The target is a HepT-like domain-containing protein from an unclassified Variovorax.

Target sequence: MMSEQAIAAIVKRALGRLEAELEAMDEDHRGFERTRTEGPTFYSERSHALAMASHIQGLYSQAENLLKQVMEQLGDELRKTEAWHKQLLEIAAVEVPGVRSAILSEQAFAGLESMLRMRHVIRSNYAGDLKPARILEFIPDARAAIEHTISDLHAFANGLIHGPDDAPALTHPAPK

Starting binder sequence: NDMDKELTVDEIYDEMDEIMEERKVPDSINSGVYFYVLLYLDENGLASLPKKEARELTNEAIEILRKQ

Computed backbone of the complex, before any changes:
Amino acid sequence: MMSEQAIAAIVKRALGRLEAELEAMDEDHRGFERTRTEGPTFYSERSHALAMASHIQGLYSQAENLLKQVMEQLGDELRKTEAWHKQLLEIAAVEVPGVRSAILSEQAFAGLESMLRMRHVIRSNYAGDLKPARILEFIPDARAAIEHTISDLHAFANGLIHGPDDAPALTHPAPK
Amino acid sequence: NDMDKELTVDEIYDEMDEIMEERKVPDSINSGVYFYVLLYLDENGLASLPKKEARELTNEAIEILRKQ
Repeated sequence: MMSEQAIAAIVKRALGRLEAELEAMDEDHRGFERTRTEGPTFYSERSHALAMASHIQGLYSQAENLLKQVMEQLGDELRKTEAWHKQLLEIAAVEVPGVRSAILSEQAFAGLESMLRMRHVIRSNYAGDLKPARILEFIPDARAAIEHTISDLHAFANGLIHGPDDAPALTHPAPK
Repeated sequence: NDMDKELTVDEIYDEMDEIMEERKVPDSINSGVYFYVLLYLDENGLASLPKKEARELTNEAIEILRKQ
């Protein structure tokens, strides 16, 4: 098991990567939108949706993996059942008294749960049967979900640095 | 044998996830790996792949994306 300081550092580095991947989704989305308005002959709604589906899957996977890594390092028991994805999110949204605060707010939990449902929609579509409009309509929700998750994980990581620690900051002699 | 098993899209995703975890693939390229394999399925009108091919495509995508 890692120290809480080491866990916080790993989380902050991973959040930088997650922020970059969110921006990559937004950059691709803007690129497709420009193609549609500047030269509709080159625009493909199918290609646009496929690229966004790939980003949504990747962003969710990154967020889930980070939550899993953090929770395992903090001693949470994670069972691999068919419903384990949702159970992971539910456990992350709950405080473990004396061990850790809740990692996810209600907003981040609801957002990631909606991404998990969209991931199921994407996975249940076979080649040639994508639902482009449904995937593209989800982009703002995916962005918001990841933004809330990043904000919550930043707050959680900061709390690990300043967590339940008997080492005083304000009740001891002033620092040099 | 097991490598000849036809994987559905859902099973292909699980296979990609397993390989990326086993090989400790950086999170920064996972979207690209998904895209590479999904694009292959879409371009060829496929709703499934034999496990061997799914694994080969996933490893190919990883090799290409790690060099960028």

All structures, and all verdicts on stronger, weaker or unchanged binding, came from computation rather than measurement.

## Mutant 1

With Asp42→Leu and Leu46→Gly in the binder, computed binding went up. Position 42, in the second helix, traded a salt bridge with target Arg46 for nonpolar packing against target Leu50. Loop position 46 lost its faint contact with target Ala127. Covering Leu50 may have helped, but neither mutation was tested alone. Both entered the running best.

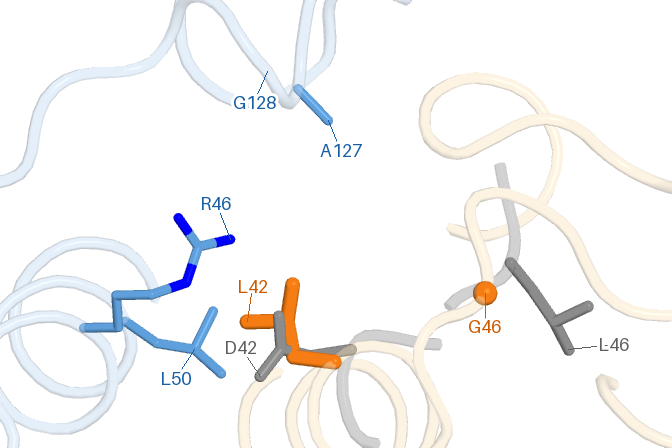
Asp42→Leu and Leu46→Gly near target Arg46, Leu50 and Ala127, with old side chains gray, new ones orange and target residues blue. These views use one predicted model apiece and draw its polar contacts as dashes; the text goes by what most predictions agree on, which may be fewer bonds.

## Mutant 2

Leu38→Tyr was strongly disfavored by the calculation. This second-helix leucine had rested against target Leu50, and the mutant could not be placed reliably on the target. A larger, polar-tipped ring probably did not fit there.

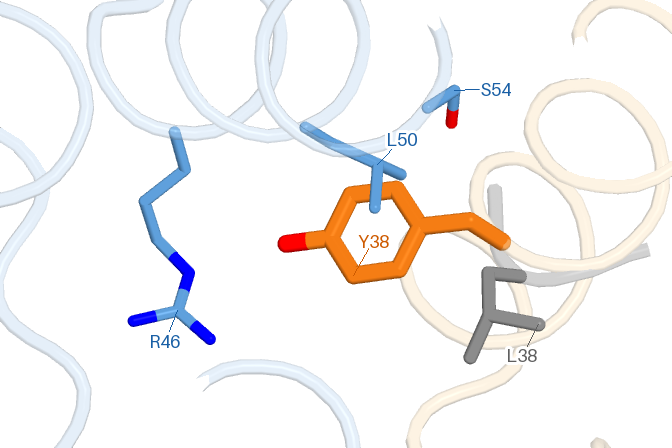
Leu38→Tyr, overlaid on the earlier pose, with target Arg46, Leu50 and Ser54.

## Mutant 3

Leu39→Ile came out far behind in the prediction. Both side chains reached target Leu50 from the second helix, so the contacts did not explain the drop. Isoleucine branches closer to the backbone, which may have suited this helical site poorly.

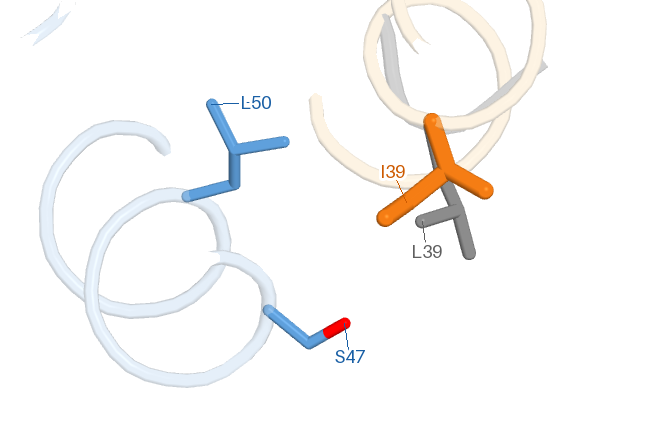
Leu39→Ile beside target Ser47 and Leu50.

## Mutant 4

Phe35→Ala with Leu39→Lys was predicted to destabilize the complex severely. Binder Phe35 had covered target Leu50 and Ala51, with binder Leu39 also against Leu50. No dependable pose remained, plausibly because the pair removed a ring and brought a charge to a nonpolar patch.

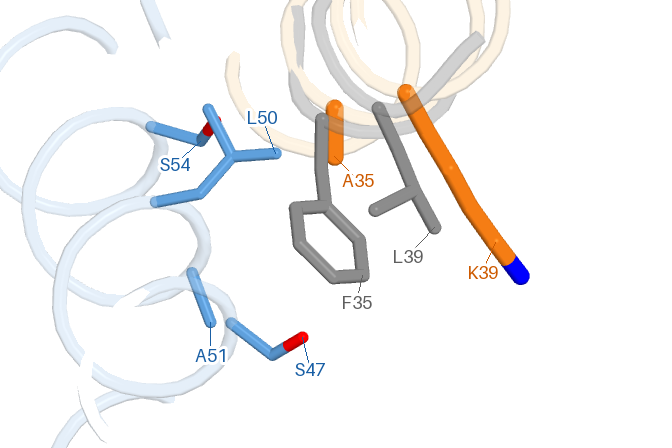
Phe35→Ala and Leu39→Lys with target Leu50, Ala51 and Ser54.

## Mutant 5

Together, Val9→Phe, Tyr13→Leu, Asp14→Asn and Leu39→Tyr sent computed binding sharply down, leaving the pose uncertain. In the binder's first helix, Val9 had grazed the target, Tyr13 had hydrogen-bonded to target Gln57, and Asp14 had formed a salt bridge with target Arg123. Losing the hydroxyl and the charge may have mattered, as might crowding at positions 9 and 39.

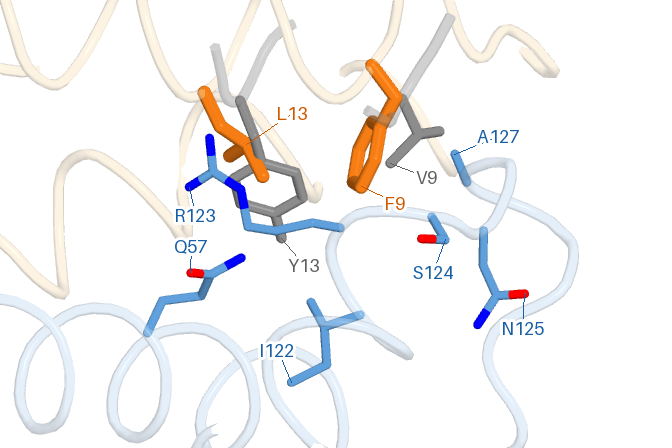
Val9→Phe and Tyr13→Leu with target Gln57, Ile122 and Arg123.

## Mutant 6

Asp27→Lys was expected to hurt binding greatly. The aspartate, early in the second helix, had lain against target Gln62 and hydrogen-bonded to target Asn65. The mutant had no convincing placement, perhaps because a long, positive lysine cannot replace a short hydrogen-bond acceptor.

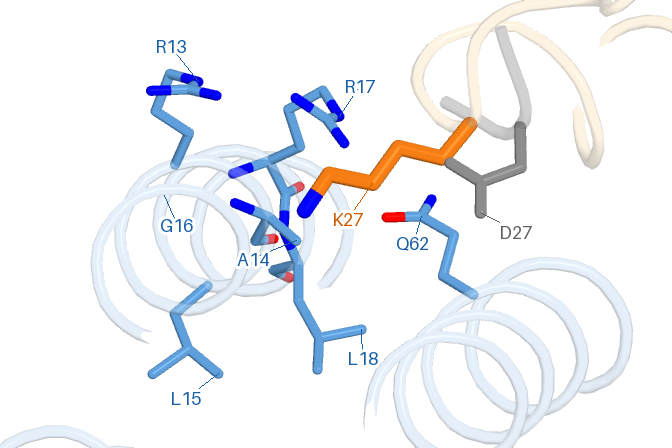
Asp27→Lys, overlaid on the earlier pose, with target Arg13, Arg17 and Gln62.

## Mutant 7

Asn30→Ile came out ahead in the prediction and joined the running best. This second-helix position gave up a hydrogen bond to target Ser61 and now only brushed target Gly58, Ser61 and Asn65. The contacts did not account for the gain, although isoleucine generally suits a helix better than asparagine does.

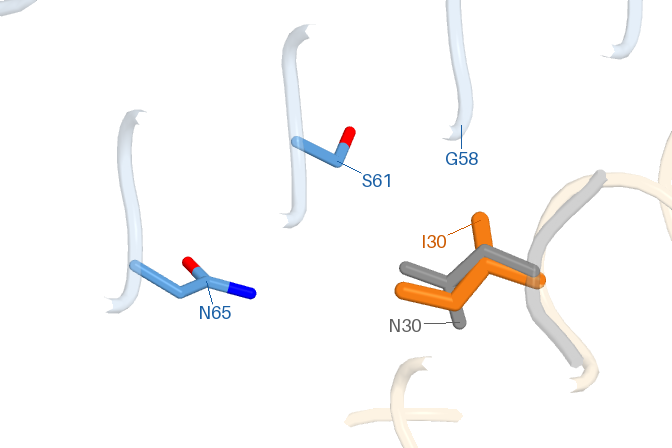
Asn30→Ile near target Gly58, Ser61 and Asn65.

## Mutant 8

Leu39→Phe left computed binding about the same and was not kept. The ring met target Leu50 as leucine had. Given the earlier isoleucine result, shape seemed to matter more here than size.

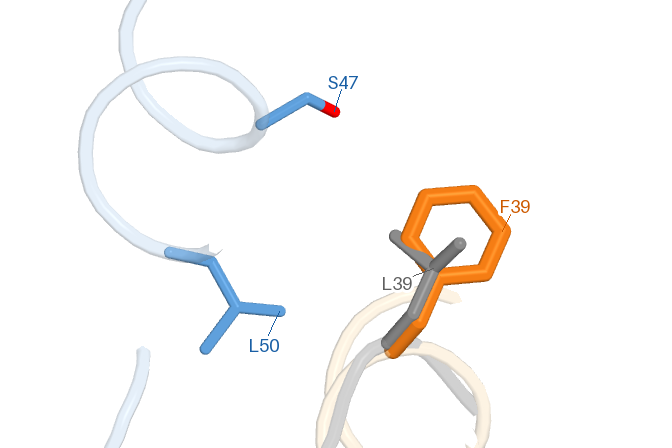
Leu39→Phe beside target Ser47 and Leu50.

## Mutant 9

The calculation disfavored Gly46→Leu, so glycine stayed. The loop residue exchanged a glancing contact with target Ala127 for one with target Tyr126. Elsewhere, binder Val9 lost its packing on Tyr126, and binder Asp27 and Ser31 lost hydrogen bonds to target Asn65 and Glu21, respectively. In this sequence, leucine may have shifted how the binder sat.

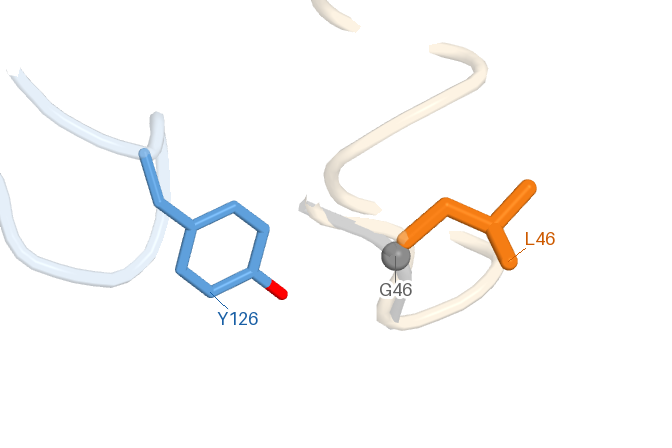
Gly46→Leu near target Tyr126.

## Mutant 10

Ser31→Lys, Tyr34→Glu, Phe35→Leu and Gly46→Lys were predicted to destabilize the complex greatly, and no trustworthy pose emerged. Binder Ser31 and Tyr34 had hydrogen-bonded to target Glu21 and Arg123, respectively, while binder Phe35 had covered target Leu50 and Ala51. Removing two rings from the second helix was a plausible cause, though the three new charges could also have contributed.

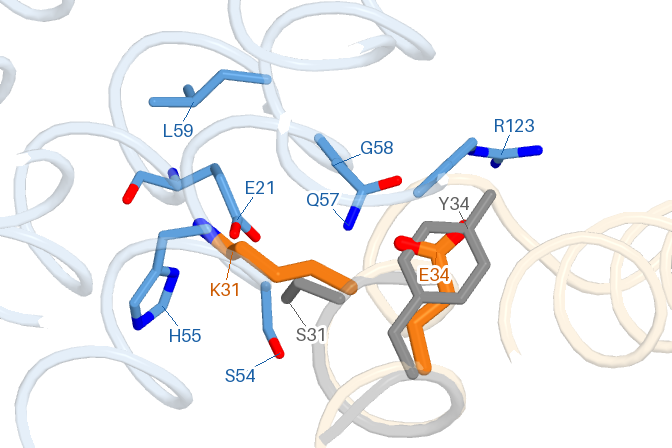
Ser31→Lys and Tyr34→Glu, overlaid on the earlier pose, with target Glu21, Gln57 and Arg123.

## Mutant 11

Asp10→Ala, Arg23→Glu, Leu39→Phe and Gly46→Leu were favored by the calculation, and all four entered the running best. In the first helix, Ala10 kept the backbone-to-backbone hydrogen bond with target Arg123 but lost the aspartate's packing, while position 23 had no lasting target contact before or after. Binder Phe39 stayed against target Leu50, and binder Leu46 gained a backbone hydrogen bond to target Tyr126.

Alone, Leu39→Phe had been neutral and Gly46→Leu unfavorable. The predicted gain therefore presumably came from the other mutations or from the combination.

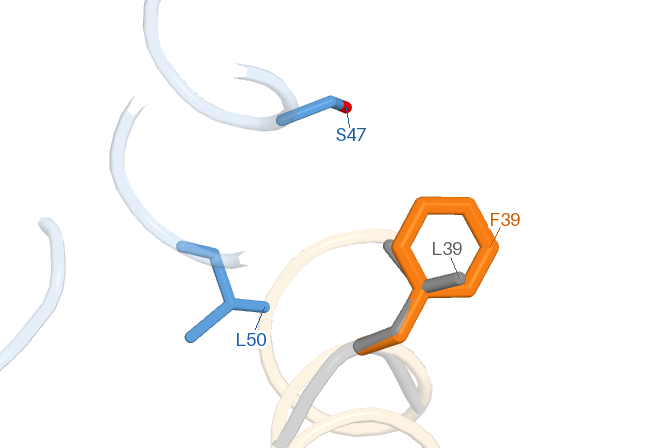
Leu39→Phe with target Ser47 and Leu50.

## Mutant 12

Computed binding went far down with Asp27→Ala and Leu42→Glu. Binder Ala27 still touched target Gln62 but lost the hydrogen bond to target Asn65, and binder Ala47 came away from target Tyr126. Binder Glu42 lay against target Arg46, as leucine had, and added a salt bridge. That ion pair apparently could not offset the costs of the two mutations.

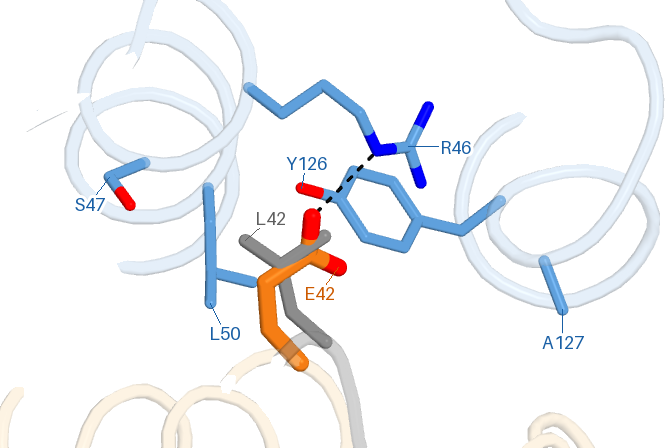
Leu42→Glu with target Arg46, Leu50 and Tyr126.

## Mutant 13

Tyr34→Gln, Leu38→Ile, Leu41→Met and Ala47→Gln finished far behind in the prediction, with no reliable pose. Binder Tyr34, Leu38 and Ala47 had packed against target Gln57, Leu50 and Tyr126, respectively, whereas binder Leu41 had made no consistent contact. Three packing sites changed at once, so no single cause could be assigned.

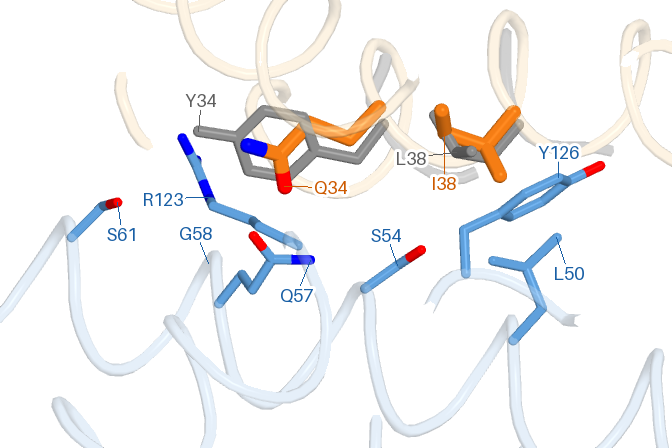
Tyr34→Gln and Leu38→Ile with target Leu50, Gln57 and Arg123.

## Mutant 14

Tyr13→Phe, Tyr34→Phe, Leu38→Ala and Ala47→Asp were expected to hurt binding badly. Both rings still met target Gln57, but binder position 13 lost its hydrogen bond to Gln57, and position 34 its bond to target Arg123. Binder Ala38 still reached target Leu50, while binder Asp47 lost the packing on target Tyr126. New salt bridges elsewhere did not rescue the mutant. The tyrosine hydroxyls may have mattered, though neither was tested separately.

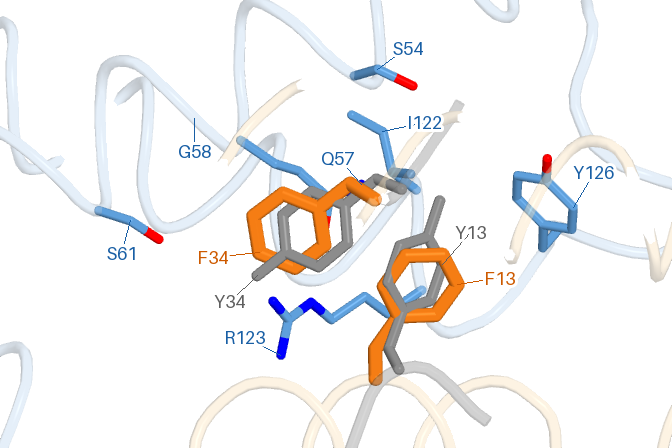
Tyr34→Phe and Tyr13→Phe with target Gln57, Arg123 and Tyr126.

## Mutant 15

The calculation heavily disfavored Ala10→Asp, Asp27→Leu, Ile30→Ser and Leu41→Lys, and could not settle on a pose. Binder position 10 had bonded through its backbone, and positions 30 and 41 had made little or no contact. Losing binder Asp27, the partner of target Asn65, was thus a reasonable but unproven explanation.

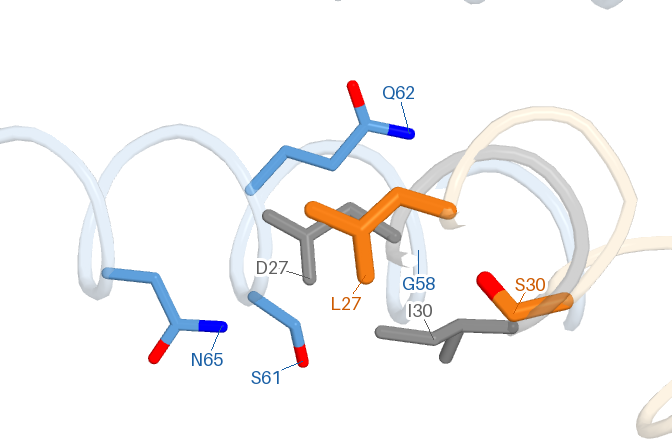
Asp27→Leu and Ile30→Ser with target Ser61, Gln62 and Asn65.

## Mutant 16

Asp27→His, Tyr34→Asp, Phe35→Val and Leu42→Ile drove computed binding steeply down, and the binder's placement became uncertain. The replaced second-helix residues had engaged target Asn65, Gln57, Leu50 and Arg46, among others. Losing two rings and adding two beta-branched residues may have harmed both the packing and the helix.

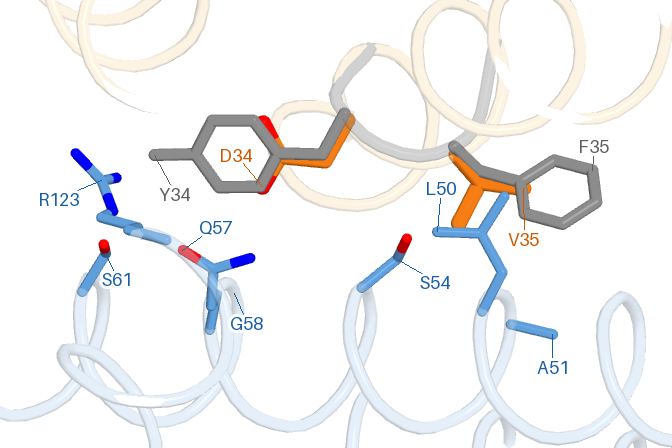
Phe35→Val and Tyr34→Asp, overlaid on the earlier pose, with target Leu50, Ala51, Gln57 and Arg123.

## What the target wants from a binder

Mutant 11 was the best overall, far ahead of the start in the prediction. It carried Asp10→Ala, Arg23→Glu, Asn30→Ile, Leu39→Phe and Asp42→Leu, with position 46 back at leucine.

Final binder sequence: NDMDKELTVAEIYDEMDEIMEEEKVPDSIISGVYFYVLFYLLENGLASLPKKEARELTNEAIEILRKQ

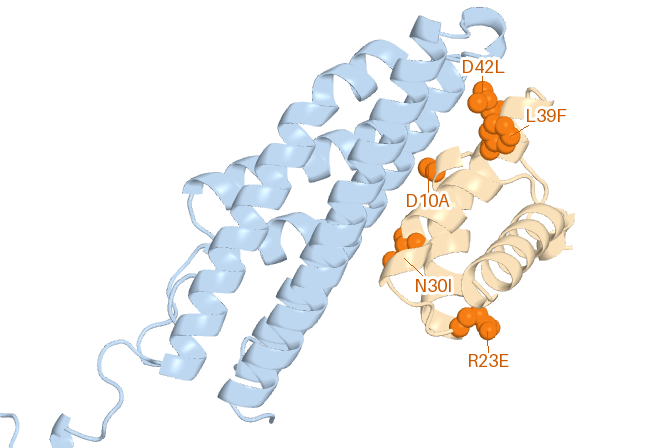
The final complex, with the target pale blue, the binder pale orange and side chains that differ from the start as orange spheres.

The predictions favored nonpolar binder side chains around target Leu50, Ala51 and Arg46: Phe35, Leu38, leucine or phenylalanine at 39, and Leu42. In the loop, binder Leu46 and Ala47 met target Tyr126, although that leucine was favored only alongside other mutations.

The favored designs also kept binder Tyr13 and Tyr34 for packing and hydrogen bonds at target Gln57 and Arg123. Acidic binder Asp14 and Asp17 paired with Arg123, the latter also with target Arg119. The binder's short, polar Asp27 and Ser31 bonded to target Asn65 and Glu21, while position 30 did better with isoleucine than asparagine.

The clearest predicted liabilities were lysine at binder position 27, tyrosine at 38 and isoleucine at 39. Every combination that replaced binder Tyr13, Asp27, Tyr34 or Phe35 also fell far behind, even when it gained salt bridges.